A lone tyrosine is the only aromatic residue in a patch of helices and loops on the calponin-homology domain of gelation factor, an actin-crosslinking protein from Dictyostelium discoideum. That patch is where our binder, a nanobody, is modelled to sit.

The target sequence: NSPKAALLEWVRKQVAPYKVVVNNFTDSWCDGRVLSALTDSLKPGVREMSTLTGDAVQDIDRSMDIALEEYEIPKIMDANDMNSLPDELSVITYVSYFRDYAL

The starting nanobody: EVQLLESGGGEVQPGGSLRLSCAASGFKDDDYIDSWYRQAPGKQREWVSTINALGRQNYAESVKGRFTISRDNAKNTLYLQMSSLRAEDTAVYYCARFEEYYDDDFDDFRRVWGQGTLVTVKP

Folding the sequences together gives this model.
Amino acid sequence: NSPKAALLEWVRKQVAPYKVVVNNFTDSWCDGRVLSALTDSLKPGVREMSTLTGDAVQDIDRSMDIALEEYEIPKIMDANDMNSLPDELSVITYVSYFRDYAL
Amino acid sequence: EVQLLESGGGEVQPGGSLRLSCAASGFKDDDYIDSWYRQAPGKQREWVSTINALGRQNYAESVKGRFTISRDNAKNTLYLQMSSLRAEDTAVYYCARFEEYYDDDFDDFRRVWGQGTLVTVKP
């Protein structure tokens, strides 16, 4: 089983309580719901899903800001880039920081 | 076989400029994420800047407006142009490449690190 499949399965486990579906490291991330759930999963309460606005770029950027503040995860990609069919390797790289924090 | 070699570090006065280079060799594909990190004495390694496969650049807030990352694909070389240097920029600077690694029928990811180049900004 590949490192990509393992990382995706880890994300699925983290976000399962939030009832968000994640299938890949591209279009599943565009609306900001997976990232927001993942962000909250590492420290419940820091990114409450009820505060999502439905503006994907705004929601992604807020989650990235929280991840920087709370987990020191660098903003290696722009929220606009994640919203508009993100580069798979960029998303994998970014998400790998979240898993590193949790270990 | 894969290797990243940094160069261009040295001593500089506050307000000065320096250009770091990172020569990449042995890499198979051209789909990767290149980054600069730095580590000051007694501190954890911190992210400085990233350039993705499409050429999109991102920077840590502390260096935004002063540092520029770039890549010359023909020379397989990553650069960090540093200007308006401050004492707090003193650190060993590392380049790193994150890529999909393909060994026969096996997919993997790896982050390859250089050995670092020292930048000292005199107080």

Every structure and binding verdict here comes from computation, not measurement. Residues are numbered sequentially along each chain, without an antibody scheme. Each candidate is compared with its parent, the best design so far.

Binder Tyr32, in CDR1, only grazes target Leu89, so what does p.Tyr32Phe do? The candidate is predicted to bind better and becomes the parent. Phe32 loses the hydroxyl but makes the same glancing contact, which leaves the gain unexplained.

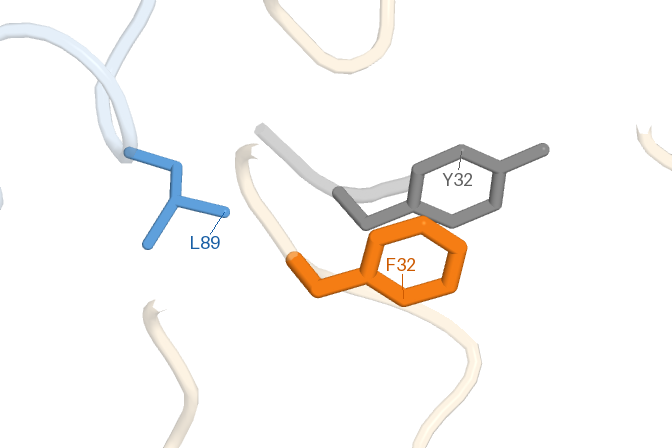
The p.Tyr32Phe site appears beside target Leu89, with the old side chain gray, the new one orange and target residues blue. These views use one predicted model apiece and draw its polar contacts as dashes; the text goes by what most predictions agree on, which may be fewer bonds.

In CDR2, Asn58 rests on target Ile76 and Met77 and hydrogen-bonds to Asp78. How does p.Asn58Tyr fare? Predicted binding is reduced. Tyr58 keeps the packing but drops the hydrogen bond, and among other shifts, binder Trp47 leaves target Lys75. A compact amide probably fits this loop better than a ring.

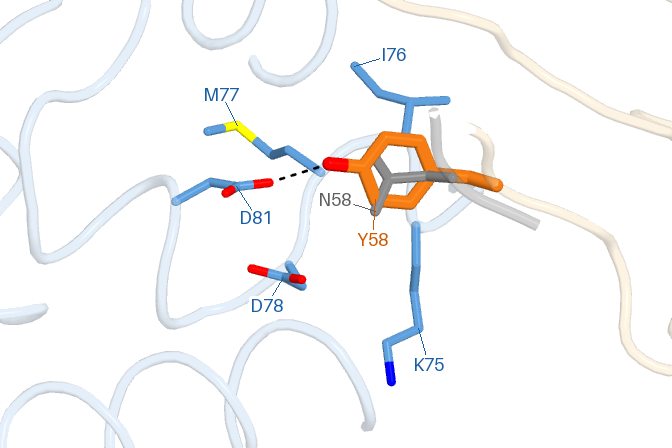
Target Ile76, Met77 and Asp78 are shown around p.Asn58Tyr.

Phe98, in CDR3, lies against target Leu89, Ile92, Thr93 and Ser96. What comes of p.Phe98Trp? The modelled interface deteriorates sharply. Trp98 retains only Thr93, and binder Asp108 loses its salt bridge to target Arg99. The double ring may be too bulky to settle against this helix.

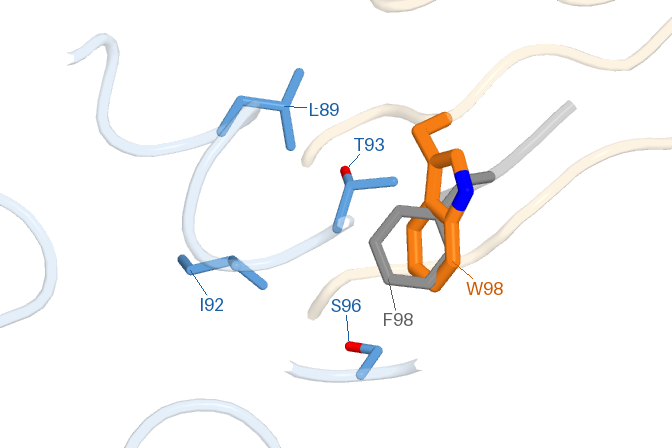
Here p.Phe98Trp is drawn with target Leu89, Ile92, Thr93 and Ser96.

And if p.Phe98Val replaces that same helix-facing ring? Predicted binding is essentially unchanged, so Phe98 stays. Val98 reaches only target Leu89, which suggests that this spot tolerates being underfilled better than being crowded.

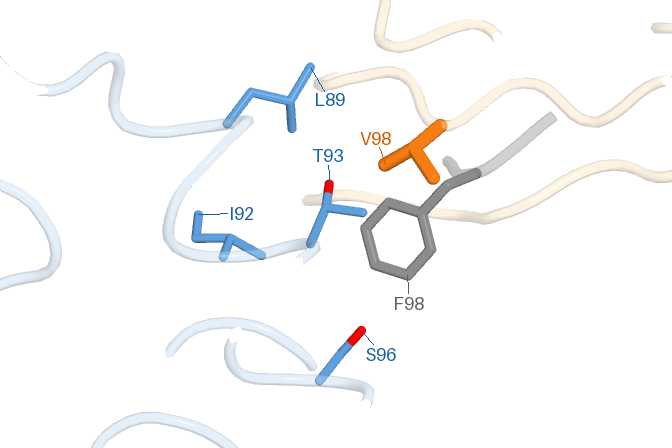
Target Leu89, Ile92, Thr93 and Ser96 frame p.Phe98Val.

Another CDR3 residue, Phe109, nestles among target Pro3, Lys4, Leu7 and Ile92. What follows from p.Phe109Thr? The candidate is predicted to bind far worse. Thr109 merely brushes target Leu89 and Ile92, and the salt bridge to target Arg99 disappears. Threonine is probably too small and polar to span two helices as the ring does.

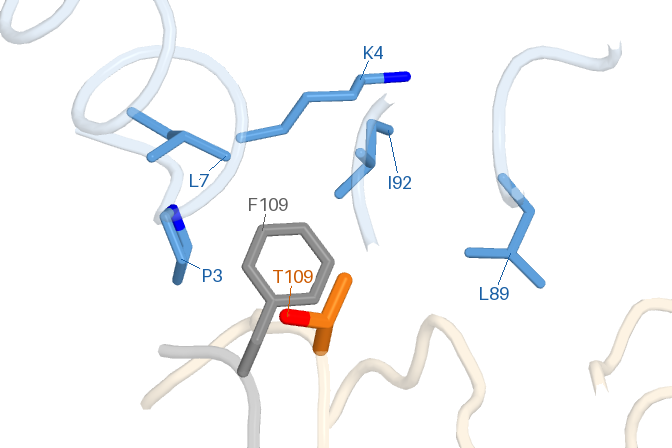
This view shows p.Phe109Thr among target Pro3, Lys4, Leu7, Leu89 and Ile92.

Back at binder Phe98, which covers target Leu89, Ile92, Thr93 and Ser96, how does p.Phe98Tyr compare? It underperforms badly in silico. Tyr98 gains a hydrogen bond to Ser96 and keeps Thr93, but loses Leu89 and Ile92. Making room for the hydroxyl seems to displace the ring from its nonpolar partners.

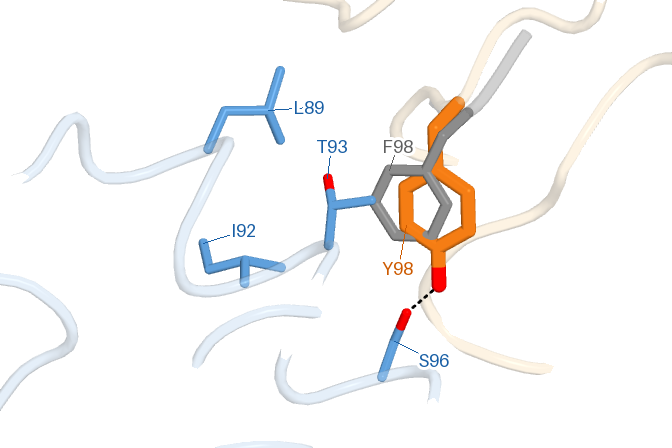
The p.Phe98Tyr mutation is pictured with target Leu89, Ile92, Thr93 and Ser96.

Binder Phe32 just skims target Leu89. Does p.Phe32Met change anything? Predicted binding holds steady, and the parent is kept. The flexible methionine touches Leu89 just as lightly, consistent with a position at the edge of the interface.

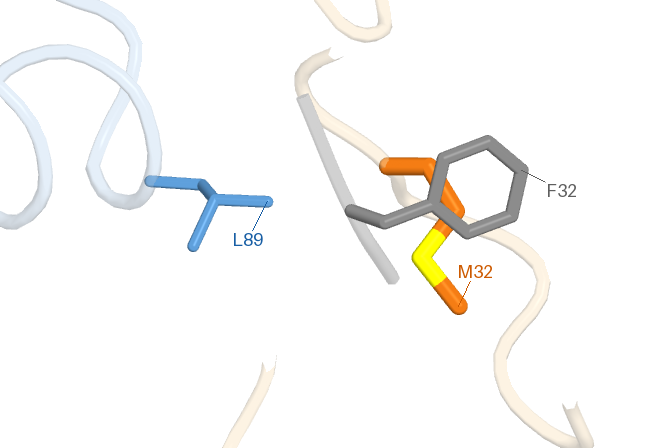
Target Leu89 is shown next to p.Phe32Met.

What about p.Asn58Trp, at the binder asparagine that contacts target Ile76, Met77 and Asp78? It is predicted to diminish binding greatly. Trp58 still lies on Ile76 and Met77, but its hydrogen bond is gone, as is the contact between binder Trp47 and target Lys75. A new salt bridge from binder Arg56 to Asp78 does not compensate. As with tyrosine, bulk and the missing bond are the likely costs.

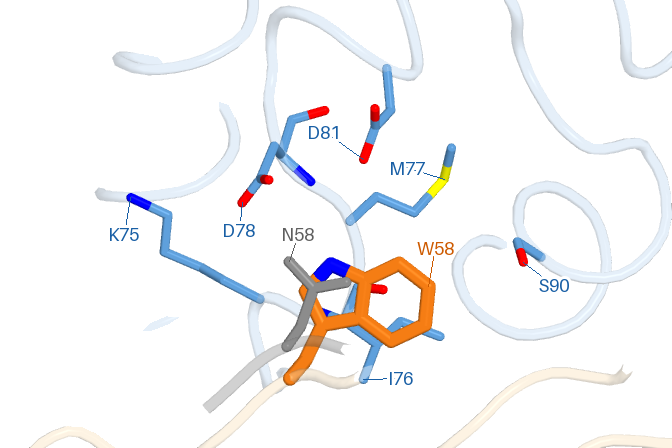
The p.Asn58Trp site is seen with target Lys75, Ile76, Met77 and Asp78.

Arg111, in CDR3, hydrogen-bonds to target Ser96 and the Thr93 backbone, leans on Tyr97 and forms a salt bridge with target Asp100. Where does p.Arg111Phe land? It roughly ties with the parent in silico and is not adopted. Phe111 keeps only the Tyr97 contact, so aromatic packing may offset the lost polar bonds.

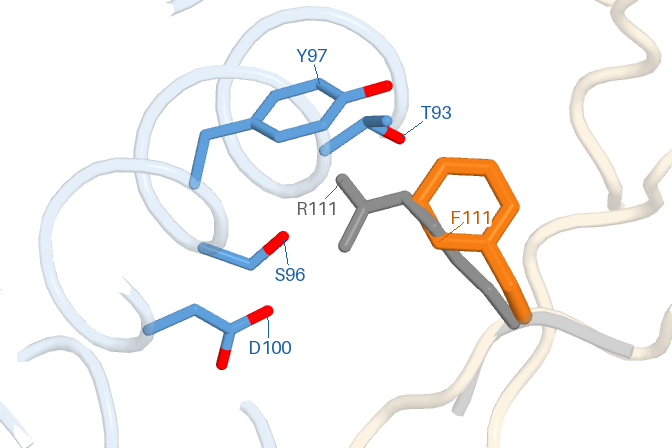
Target Thr93, Ser96, Tyr97 and Asp100 surround p.Arg111Phe.

In CDR1, Ile33 presses against target Leu89, Ser90 and Thr93. What happens with p.Ile33Val? The modelled interface improves, making this the new parent. Val33 holds Leu89 and Thr93 while releasing Ser90. With one carbon fewer, it may sit more comfortably against the helix.

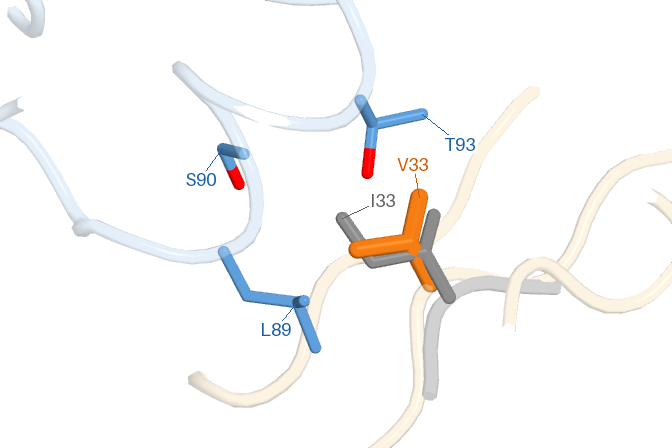
This close-up places p.Ile33Val beside target Leu89, Ser90 and Thr93.

Tyr102, in CDR3, rests against target Pro3. How does the design respond to p.Tyr102Phe? Predicted binding is about the same, and Tyr102 remains. Phe102 hardly reaches the proline, so that contact probably contributes little.

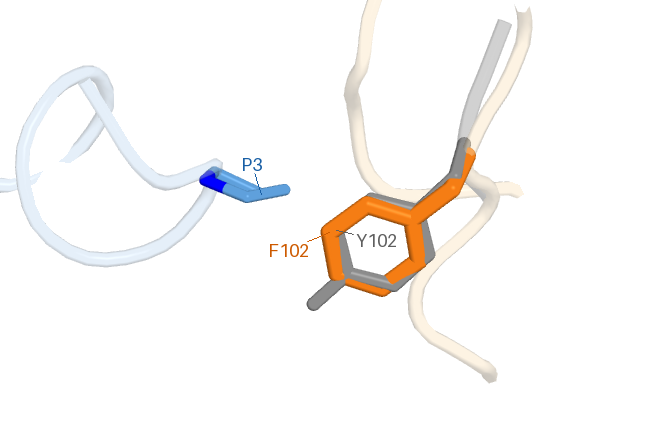
Target Pro3 is drawn alongside p.Tyr102Phe.

Binder Glu100, also in CDR3, has no consistent partner on the target. What does the charge reversal p.Glu100Arg bring? The candidate is predicted to bind worse. Arg100 forms a salt bridge with target Glu88 but sits near the positive Lys4. Elsewhere, binder Asp107 pairs with Lys4, while bonds to target Ser90 and Arg99 vanish. Repulsion and rearrangement may outweigh the new pairings.

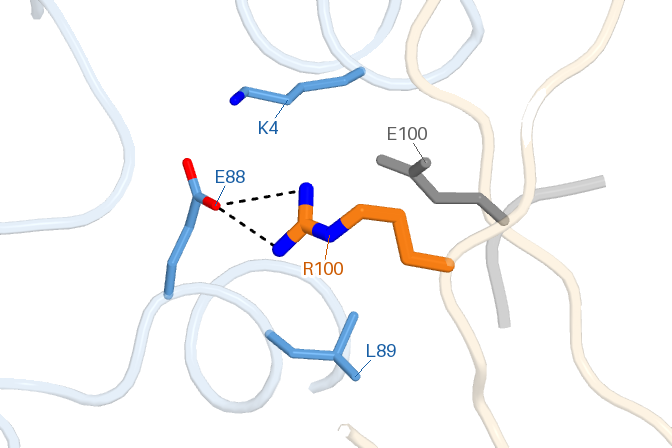
With the old binder laid onto the new pose, p.Glu100Arg appears near target Lys4, Glu88 and Leu89.

In the parent carrying Val33, Arg111 still engages target Thr93, Ser96, Tyr97 and Asp100, now with a hydrogen bond to Tyr97 too. What does p.Arg111Phe do here? It is predicted to boost binding and is carried forward. Phe111 lies against both Thr93 and Tyr97. Since the two parents differ only at position 33, which also touches Thr93, valine plausibly lets the ring seat more fully. A mutation's value can depend on its neighbours.

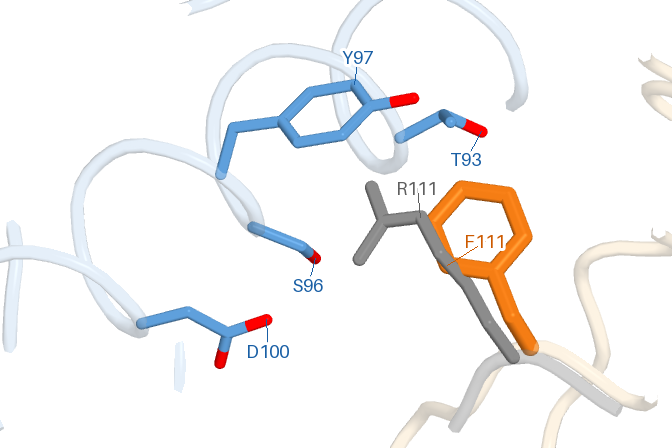
The p.Arg111Phe mutation is displayed with target Thr93, Ser96, Tyr97 and Asp100.

Binder Val33 touches target Leu89 and Thr93. How does p.Val33His turn out? It underperforms the parent in silico. His33 adds a contact with target Ser90, but binder Thr50 loses target Ile76. Histidine and isoleucine both reach Ser90 and both trail valine, suggesting that space here is tight.

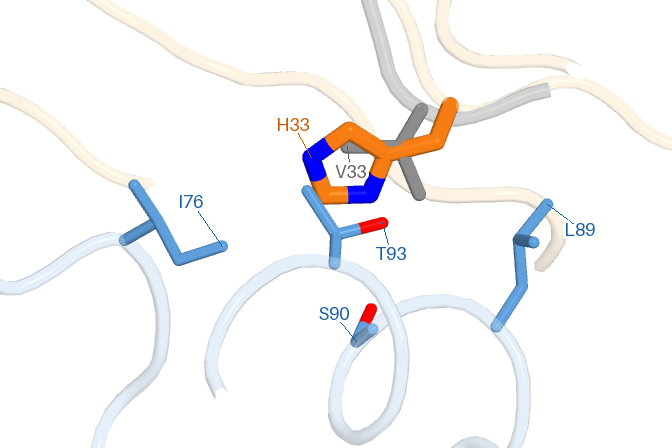
Target Ile76, Leu89, Ser90 and Thr93 accompany p.Val33His.

What is the effect of p.Phe32Asn, where the binder's ring lightly brushes target Leu89? Predicted binding stays level, and Phe32 is retained. Asn32 makes the same faint contact, so the position appears not to require a nonpolar side chain.

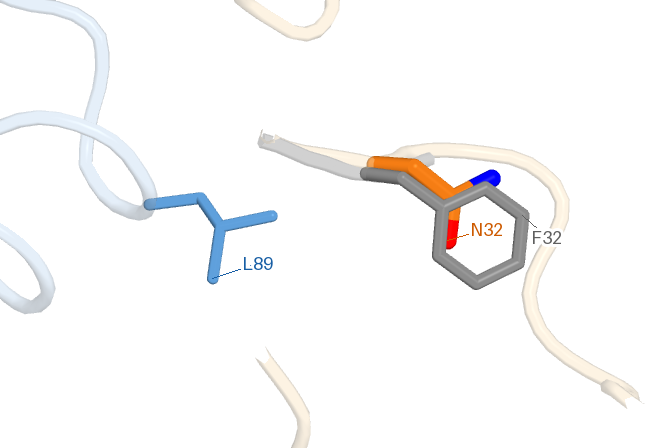
Here p.Phe32Asn is shown with target Leu89.

Arg56, in CDR2, lies against target Asp81 and forms a salt bridge with it. What results from p.Arg56Asn? The candidate is predicted to bind about as well, and the parent stands. Asn56 scarcely meets Asp81, while binder Leu54 picks up target Asp87. Either the bridge is worth little or the new contact makes up for it.

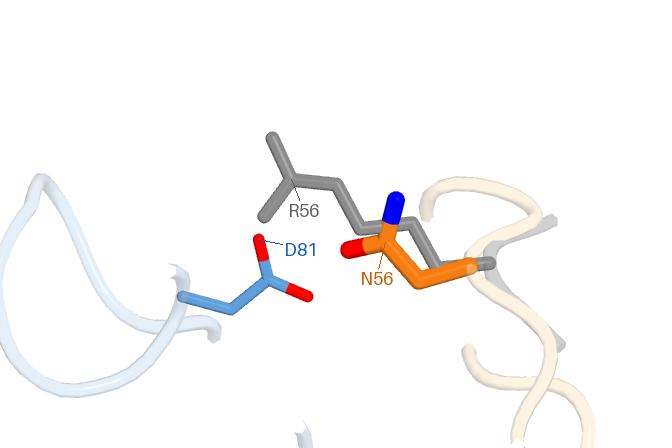
Target Asp81 is pictured beside p.Arg56Asn.

The best design overall is p.Tyr32Phe + p.Ile33Val + p.Arg111Phe. It is predicted to bind far better than the starting nanobody, and its interface is modelled with confidence.

Its sequence: EVQLLESGGGEVQPGGSLRLSCAASGFKDDDFVDSWYRQAPGKQREWVSTINALGRQNYAESVKGRFTISRDNAKNTLYLQMSSLRAEDTAVYYCARFEEYYDDDFDDFRFVWGQGTLVTVKP

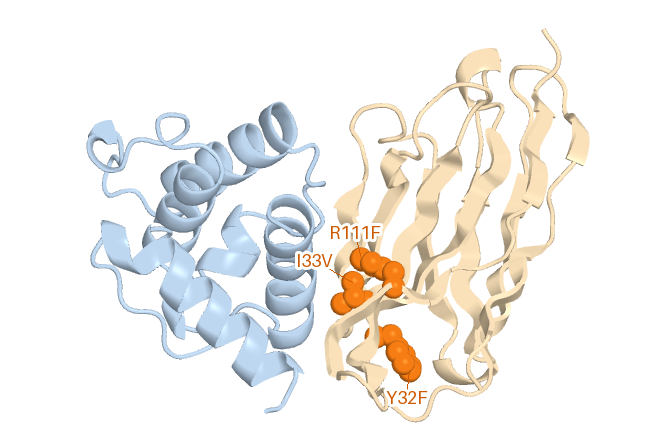
The whole final complex is shown with the target pale blue, the binder pale orange and the side chains that differ from the start as orange spheres.

For this target, the predictions favor well-fitted nonpolar side chains against the helices. On the binder, that means Phe109 reaching target Pro3, Leu7 and Ile92, a small Val33 against Leu89 and Thr93 and, with that valine present, Phe111 against Thr93 and Tyr97. Binder position 98 accepts phenylalanine or valine. At the target's loop, the models prefer a compact Asn58 that hydrogen-bonds to Asp78. Framework Tyr37 and Trp47 also make contacts but go untested, while binder positions 32, 56 and 102 allow some variation.

The predictions argue against tyrosine or tryptophan at binder positions 58 and 98, histidine at 33, threonine at 109, and arginine at 100, near the target's Lys4. Across these candidates, a new hydrogen bond or salt bridge does not pay off in silico when the surrounding fit suffers.